# Tuning an antibody against a CdiA nuclease domain

The surface this antibody covers is mostly helical, edged by loops and dotted with lysines, arginines and glutamates. It belongs to a tRNA nuclease CdiA C-terminal domain-containing protein from *Uliginosibacterium* sp.

Target sequence: MYDIKTVKGKNGVYQNIRESLKKGQPDRFIIDGDYGGLTRELLDSEIARLERNGRSPTEIIAILGDGSIIYWP

Starting antibody Fv: VH: EVQLVESGGGLVQPGGSLRLSCAASGFTLSSYWMHWVRQAPGKGLEWVAYISEGGSYSDYADSVKGRFTISADTSKNTAYLQMNSLRAEDTAVYYCSREGDDYDLGIAFAYWGQGTLVTVSS VL: DIQMTQSPSSLSASVGDRVTITCRASQAIDDDLAWYQQKPGKAPKLLIYAADNLQSGVPSRFSGSGSGTDFTLTISSLQPEDFATYYCQSNSESDTFGQGTKVEIK

Co-folded model of the target and the binder:
Amino acid sequence: MYDIKTVKGKNGVYQNIRESLKKGQPDRFIIDGDYGGLTRELLDSEIARLERNGRSPTEIIAILGDGSIIYWP
Amino acid sequence: EVQLVESGGGLVQPGGSLRLSCAASGFTLSSYWMHWVRQAPGKGLEWVAYISEGGSYSDYADSVKGRFTISADTSKNTAYLQMNSLRAEDTAVYYCSREGDDYDLGIAFAYWGQGTLVTVSS
Amino acid sequence: DIQMTQSPSSLSASVGDRVTITCRASQAIDDDLAWYQQKPGKAPKLLIYAADNLQSGVPSRFSGSGSGTDFTLTISSLQPEDFATYYCQSNSESDTFGQGTKVEIK
Repeated sequence: MYDIKTVKGKNGVYQNIRESLKKGQPDRFIIDGDYGGLTRELLDSEIARLERNGRSPTEIIAILGDGSIIYWP
Repeated sequence: EVQLVESGGGLVQPGGSLRLSCAASGFTLSSYWMHWVRQAPGKGLEWVAYISEGGSYSDYADSVKGRFTISADTSKNTAYLQMNSLRAEDTAVYYCSREGDDYDLGIAFAYWGQGTLVTVSS
Repeated sequence: DIQMTQSPSSLSASVGDRVTITCRASQAIDDDLAWYQQKPGKAPKLLIYAADNLQSGVPSRFSGSGSGTDFTLTISSLQPEDFATYYCQSNSESDTFGQGTKVEIK
């Protein structure tokens, strides 16, 4: 089961995933970063923040601002 | 112990340049997002710039975009703020800060240096 | 961009008083709010993160509450060392500071 999150800004991915995991919601995510202009570099950096801080999701499917789709891990 | 020490501040004329340093100890700087925050005399805190872990992404406040560049040198465990085309309104104490490393602490600015004063004046 | 508005801009209080400072965000930020204390000539110090979590080493007389758009920092019994300026900060989409609240001891 996937949680679907619309994100923007430098903290959007991190905070939306943190909030969902904190509530005990699914740990697999679809991240809609199209409107917010999410770049691959920002996405990778926000995931690294999550990993560093000890709570990684199981899976992310991210839509970037350029329309491309990233599968993580 | 996490410590951050800023240096490089001083008196400079309008149009001049300065490079600020933020020397980190007690942690690997390139593993964390680092921020610069400034405070004009008698005023509040203003976020200036960040550099993400490993230096892969950076961004700036509109007021400094195009004039300031944030960077990091992993071998020296040091972050930098290159300030060009300085203006009187850039006069401030400049702090570097590191984000937290706990899940709930997350991205709050948990560690701060003591700041370095930049004065831009004729 | 999220705007953070603190209230009041300044206040005077006596040692032992209960002090309340508020912060309002221009849009909902869930619990993504931090509070900082800054004494004259010193760097800011993190007090509260994620709206209501006390940072390690911060005295228990400090507490935070709120979610969404309205947040409160409370000092239950003001001490002489609490003379400072207090800042809220959104950590939601951007890292925006409020304008500060100066607390003066009568």

All structures and outcomes here are computed predictions, not measurements. Heavy- and light-chain residues carry the prefixes H: and L: and are numbered sequentially along each chain; target residues have no prefix. Each variant is built on the best design so far, the parent sequence.

## Variant 1

The predicted effect of H:Tyr32Ala, H:Asp102Glu and L:Asp31Val on binding is strongly negative. In the parent sequence, H:Tyr32 rests against Arg52, L:Asp31 forms salt bridges with Arg18 and Lys22, and H:Asp102 only grazes the target. The variant cannot be placed reliably, but losing both the ring and the charge pairing is a plausible cause. It is dropped.

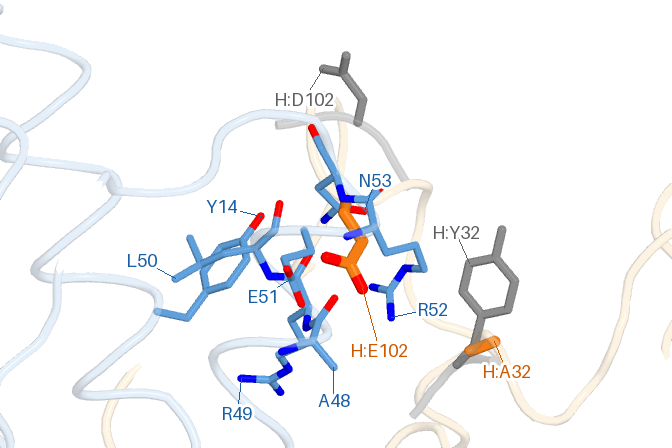
H:Asp102Glu and H:Tyr32Ala overlaid on the parent's pose, with old side chains gray, new ones orange, and target residues such as Arg52 and Asn53 blue. Only one of the repeated predictions is pictured each time, with dashes for its possible hydrogen bonds; a bond that most other predictions lack is treated as absent in the text.

## Variant 2

Put simply, H:Asp102Ser, H:Asp104Ile and L:Asp95Asn are predicted to make the binder stick less tightly. Of the acids removed, H:Asp104 pairs with Arg18 and L:Asp95 with Lys10. Weaker attraction to these basic residues may be responsible, though the new pose is too uncertain to tell. The parent sequence stays.

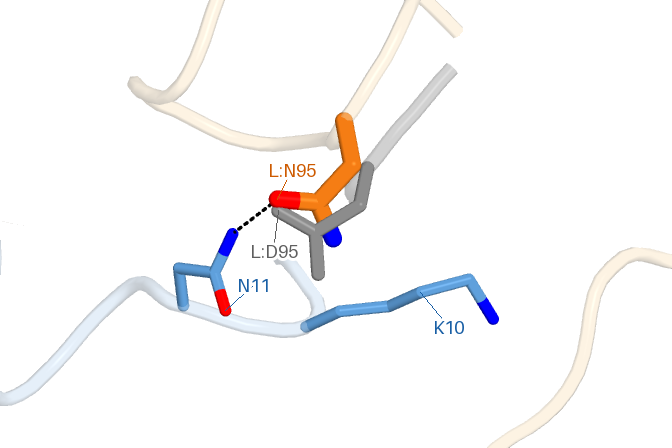
L:Asp95Asn beside Lys10 and Asn11.

## Variant 3

For H:Ile107Thr, the computed change in binding is a decrease. This CDR-H3 isoleucine nestles against Asn11, Tyr14, Gln15 and Arg49. Threonine hydrogen-bonds to Gln15 but no longer reaches Arg49, apparently a poor trade in this sequence, and is not kept.

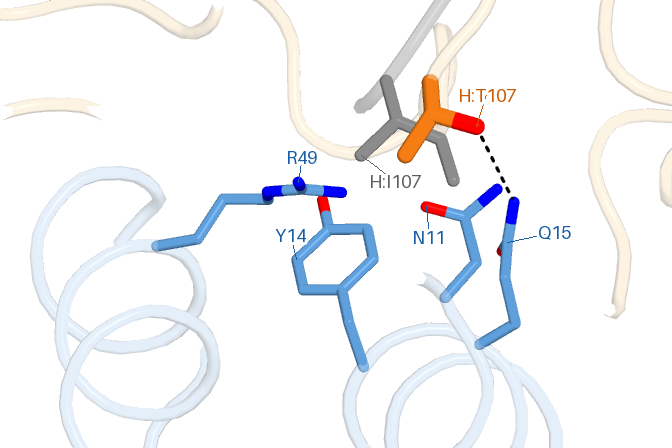
H:Ile107Thr among Asn11, Tyr14, Gln15 and Arg49.

## Variant 4

Under H:Ser56Thr, H:Asp101Ser and L:Asp95Asn, modelled affinity goes down. The mutated heavy-chain positions keep their contacts, whereas L:Asn95 retains the hydrogen bond to Asn11 but loses the salt bridge to Lys10. That makes it the likeliest culprit, even though H:Asp59 picks up the lysine. The variant is set aside.

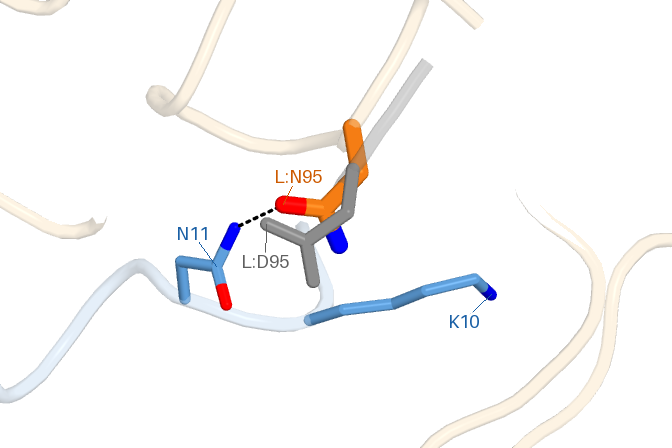
L:Asp95Asn with Lys10 and Asn11.

## Variant 5

The expected outcome of L:Ser94Asn is a gain in binding. Serine in this CDR-L3 position merely brushes Asn11, while the longer asparagine hydrogen-bonds to the backbone of Lys10, probably securing that target loop. This becomes the parent sequence.

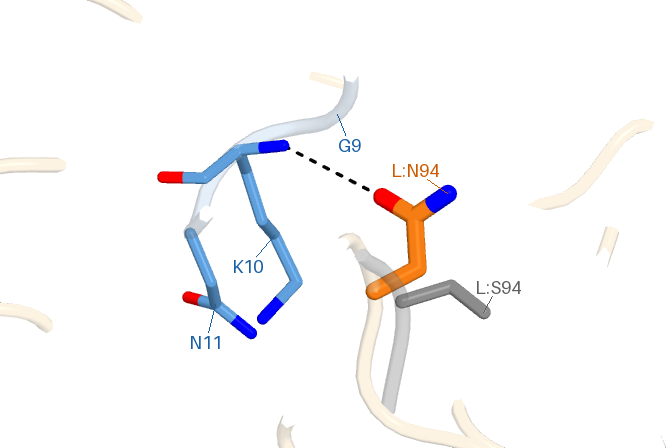
L:Ser94Asn next to Gly9, Lys10 and Asn11.

## Variant 6

The H:Trp33Tyr variant's affinity is estimated to be close to that of the parent sequence. The CDR-H1 tryptophan touches Lys10, Leu42, Ser45, Glu46 and Arg49. Tyrosine gives up Leu42 but hydrogen-bonds to Glu46, so polar bonding seems to offset the smaller ring. Tryptophan stays.

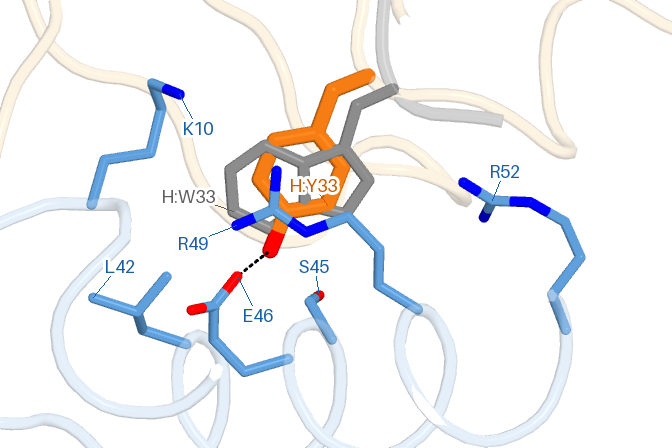
H:Trp33Tyr among Lys10, Leu42, Ser45, Glu46 and Arg49.

## Variant 7

Together, H:Ser31Thr, H:Trp33Tyr and H:Tyr103Leu have a positive predicted effect on binding. H:Thr31 preserves a backbone hydrogen bond to Arg52, and H:Tyr33 bonds to both the side chain and backbone of Glu46. In CDR-H3, H:Leu103 loses tyrosine's bond to the Arg18 backbone but still lies against Arg18 and Arg55, adding packing and a backbone hydrogen bond with Tyr14.

Since H:Trp33Tyr alone is neutral, the gain presumably needs at least one of its companions. All three are carried forward.

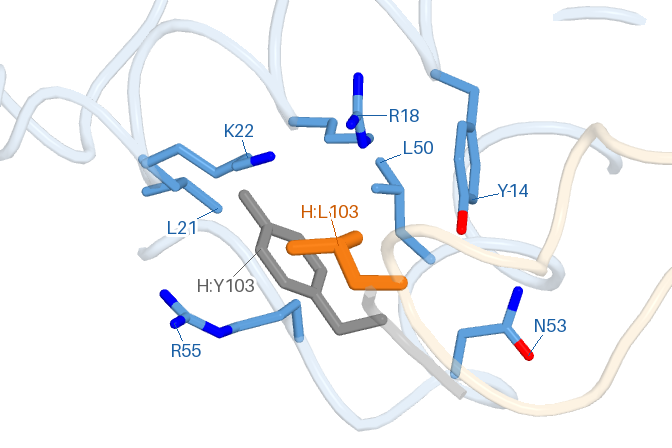
H:Tyr103Leu near Tyr14, Arg18 and Arg55.

## Variant 8

L:Asp95Ala is predicted to make the binder hold on far less tightly. Alanine can form neither the salt bridge to Lys10 nor the hydrogen bond to Asn11. With nothing else mutated, this marks the CDR-L3 aspartate as a likely anchor, and it is retained.

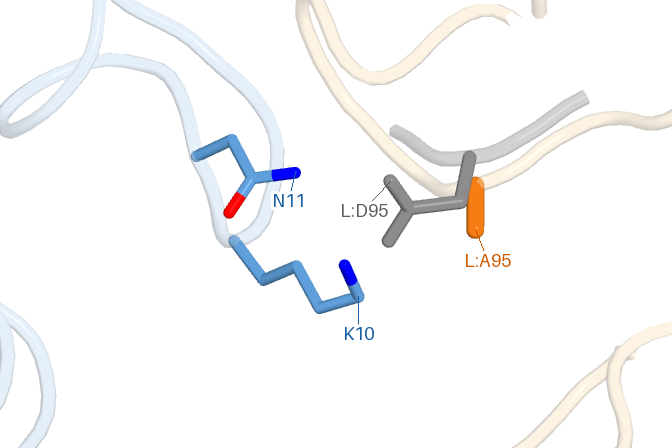
L:Asp95Ala facing Lys10 and Asn11.

## Variant 9

With H:Ser52Thr, H:Asp101Leu and L:Asp32Trp, computed binding is essentially unchanged. H:Thr52 still bonds to Ser45, and H:Leu101 remains peripheral. L:Trp32 exchanges a salt bridge to Arg18 for packing against Tyr14, Gln15 and Arg18, plus a hydrogen bond to Glu19. The added surface may compensate for the lost charge, but the parent sequence stands.

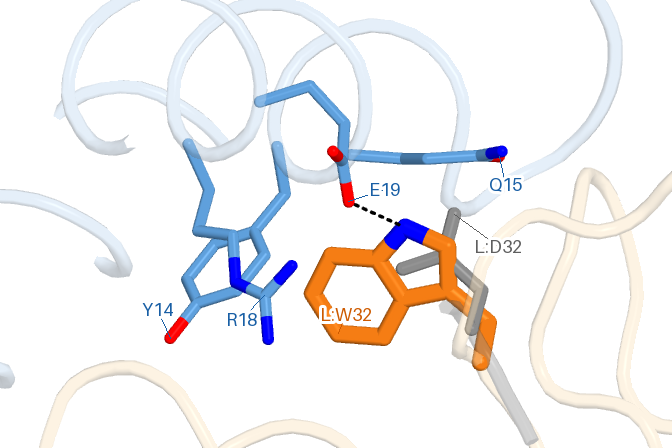
L:Asp32Trp beside Tyr14, Gln15, Arg18 and Glu19.

## Variant 10

Under H:Gly106Ala, L:Asn91Glu and L:Asn94Phe, predicted affinity falls sharply. H:Ala106 makes little contact, and L:Glu91 still bonds through its backbone. L:Phe94 leans on Lys10 and Asn11 but forfeits asparagine's hydrogen bond. Elsewhere, H:Ser52 and H:Ser56 let go of Ser45, suggesting a wider shift that cannot be pinned on one mutation. None is kept.

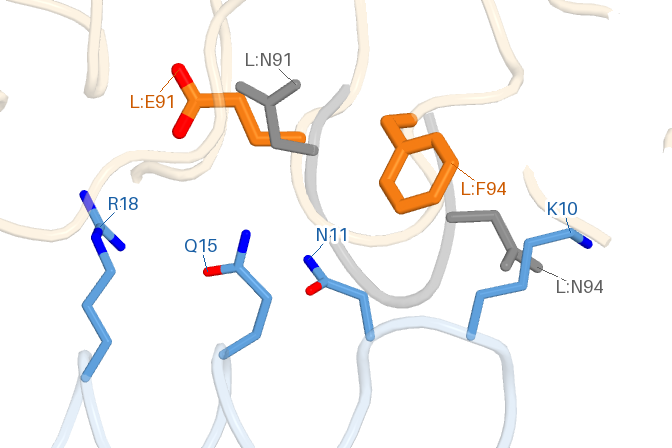
L:Asn94Phe and L:Asn91Glu near Lys10, Asn11 and Gln15, with the old binder overlaid on the new pose.

## Variant 11

The modelled outcome of H:Gly100Ser, H:Asp102Gly and L:Asp31Lys is a large loss of binding. Reversing the CDR-L1 charge removes the salt bridges to Arg18 and Lys22 and may repel them. Changing where the glycines sit could also reshape CDR-H3, and H:Thr31 and H:Tyr32 both lose Arg52. The variant is discarded.

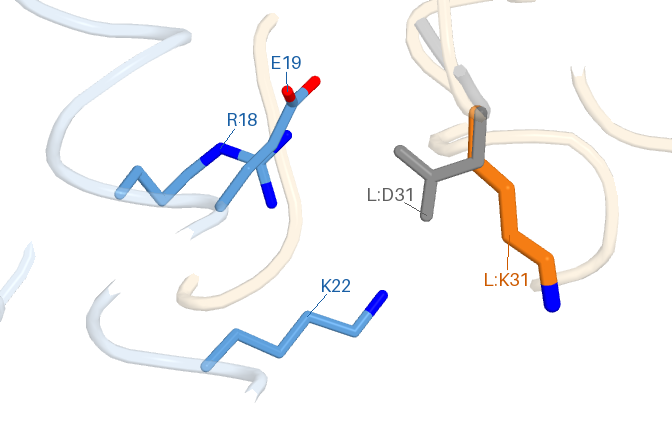
L:Asp31Lys with Arg18, Glu19 and Lys22.

## Variant 12

With H:Asp102Ser, H:Ile107Thr and L:Glu93Asp, affinity is estimated to be higher than that of the parent sequence. H:Ser102 adds a backbone hydrogen bond to Tyr14. H:Thr107 leaves Arg49 but gains packing with Asn11 and a hydrogen bond to Gln15. The shorter L:Asp93 keeps the Lys8 salt bridge and the backbone pairing with Lys10 and Asn11.

H:Ile107Thr alone is unfavorable in variant 3, so either its surroundings now suit it or the other mutations outweigh it. All three join the parent sequence.

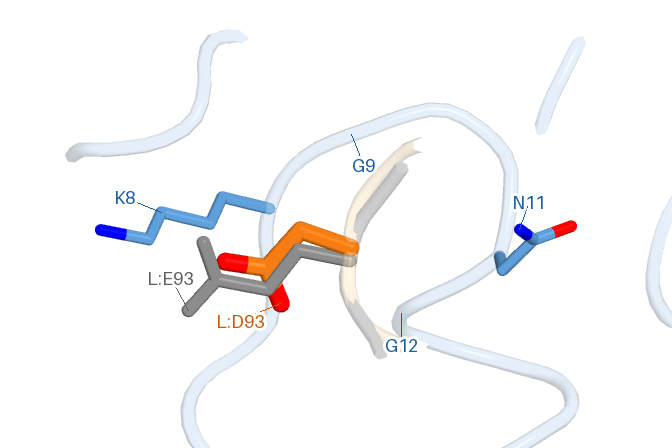
L:Glu93Asp alongside Lys8, Gly9, Asn11 and Gly12.

## Variant 13

The predicted effect of L:Asp95Trp on binding is strongly negative. Tryptophan presses against Lys10 and Asn11 but loses the salt bridge and hydrogen bond. H:Asp59 again takes up Lys10, yet neither that nor the added bulk appears to replace the aspartate, which stays.

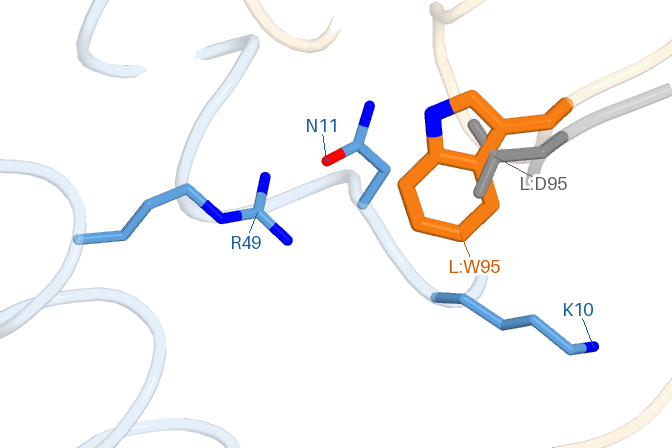
L:Asp95Trp near Lys10, Asn11 and Arg49.

## Variant 14

Put simply, H:Tyr32Asp, H:Glu53Lys and H:Glu99Trp are expected to loosen binding greatly. In the parent sequence, H:Glu99 pairs with Arg49 and Arg52, H:Tyr32 lies against Arg52, and H:Glu53 bonds to Ser45. No trustworthy pose emerges, but depriving the arginines of their partners is a reasonable explanation. The mutations are dropped.

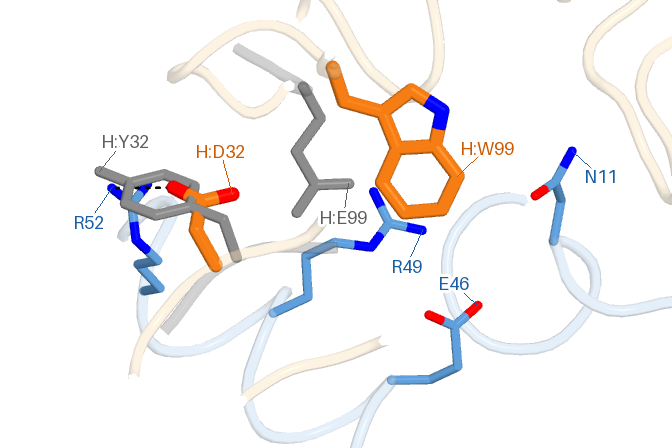
H:Glu99Trp and H:Tyr32Asp near Glu46, Arg49 and Arg52.

## Variant 15

For L:Asp30Asn, the computed change in binding is negligible. The neutral amide removes a negative charge close to Glu19 but hardly contacts it. Any relief may be small, or offset by packing lost along the heavy chain. The parent sequence is unchanged.

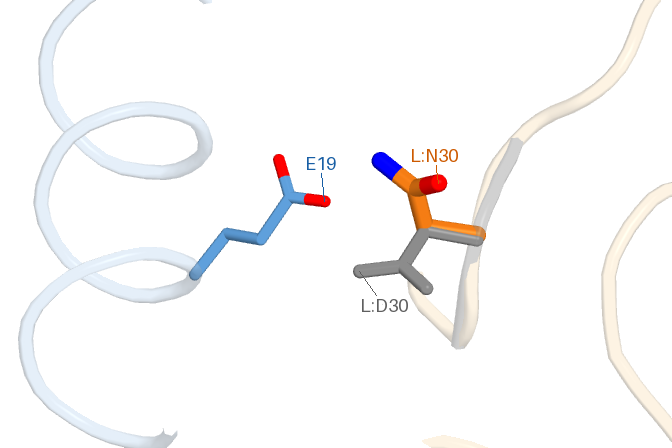
L:Asp30Asn beside Glu19.

## The resulting design

Variant 12 is the best overall, predicted to bind far better than the start. It carries H:Ser31Thr, H:Trp33Tyr, H:Asp102Ser, H:Tyr103Leu, H:Ile107Thr, L:Glu93Asp and L:Ser94Asn.

Final sequence: VH: EVQLVESGGGLVQPGGSLRLSCAASGFTLSTYYMHWVRQAPGKGLEWVAYISEGGSYSDYADSVKGRFTISADTSKNTAYLQMNSLRAEDTAVYYCSREGDSLDLGTAFAYWGQGTLVTVSS VL: DIQMTQSPSSLSASVGDRVTITCRASQAIDDDLAWYQQKPGKAPKLLIYAADNLQSGVPSRFSGSGSGTDFTLTISSLQPEDFATYYCQSNSDNDTFGQGTKVEIK

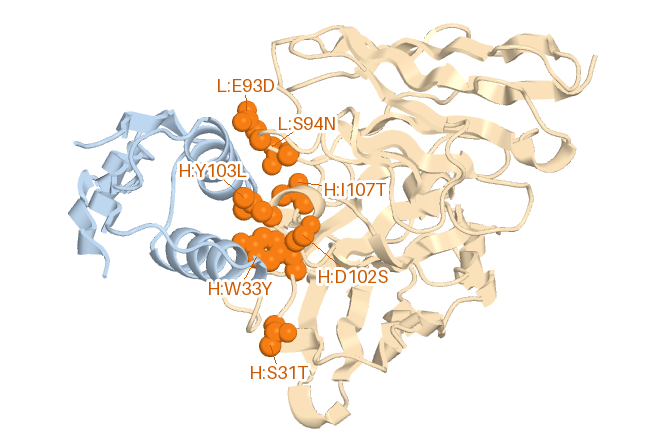
The final complex, with the target pale blue, the binder pale orange and mutated side chains as orange spheres.

## What this target wants

The predictions favor precise polar partners for the stretch from Lys8 to Asn11. The clearest cases are L:Asp95, for Lys10 and Asn11, and L:Asn94, for the Lys10 backbone, with an acid at L:93 facing Lys8.

They also favor acids opposite the basic helical residues, although this evidence comes from combined mutations: L:Asp31 and H:Asp104 for Arg18 and Lys22, and H:Glu99 for Arg49 and Arg52. Around these, the preferred design has aromatic rings at H:32 and H:33, leucine at H:103, and small hydroxyl side chains at H:102 and H:107, which succeed only as part of a combination.

Avoid replacing L:Asp95, putting a positive charge opposite Arg18 and Lys22, or trading CDR-L3's polar bonds for bulk. Not every acid is essential, however: L:30, L:32 and H:101 accept neutral replacements with little predicted change.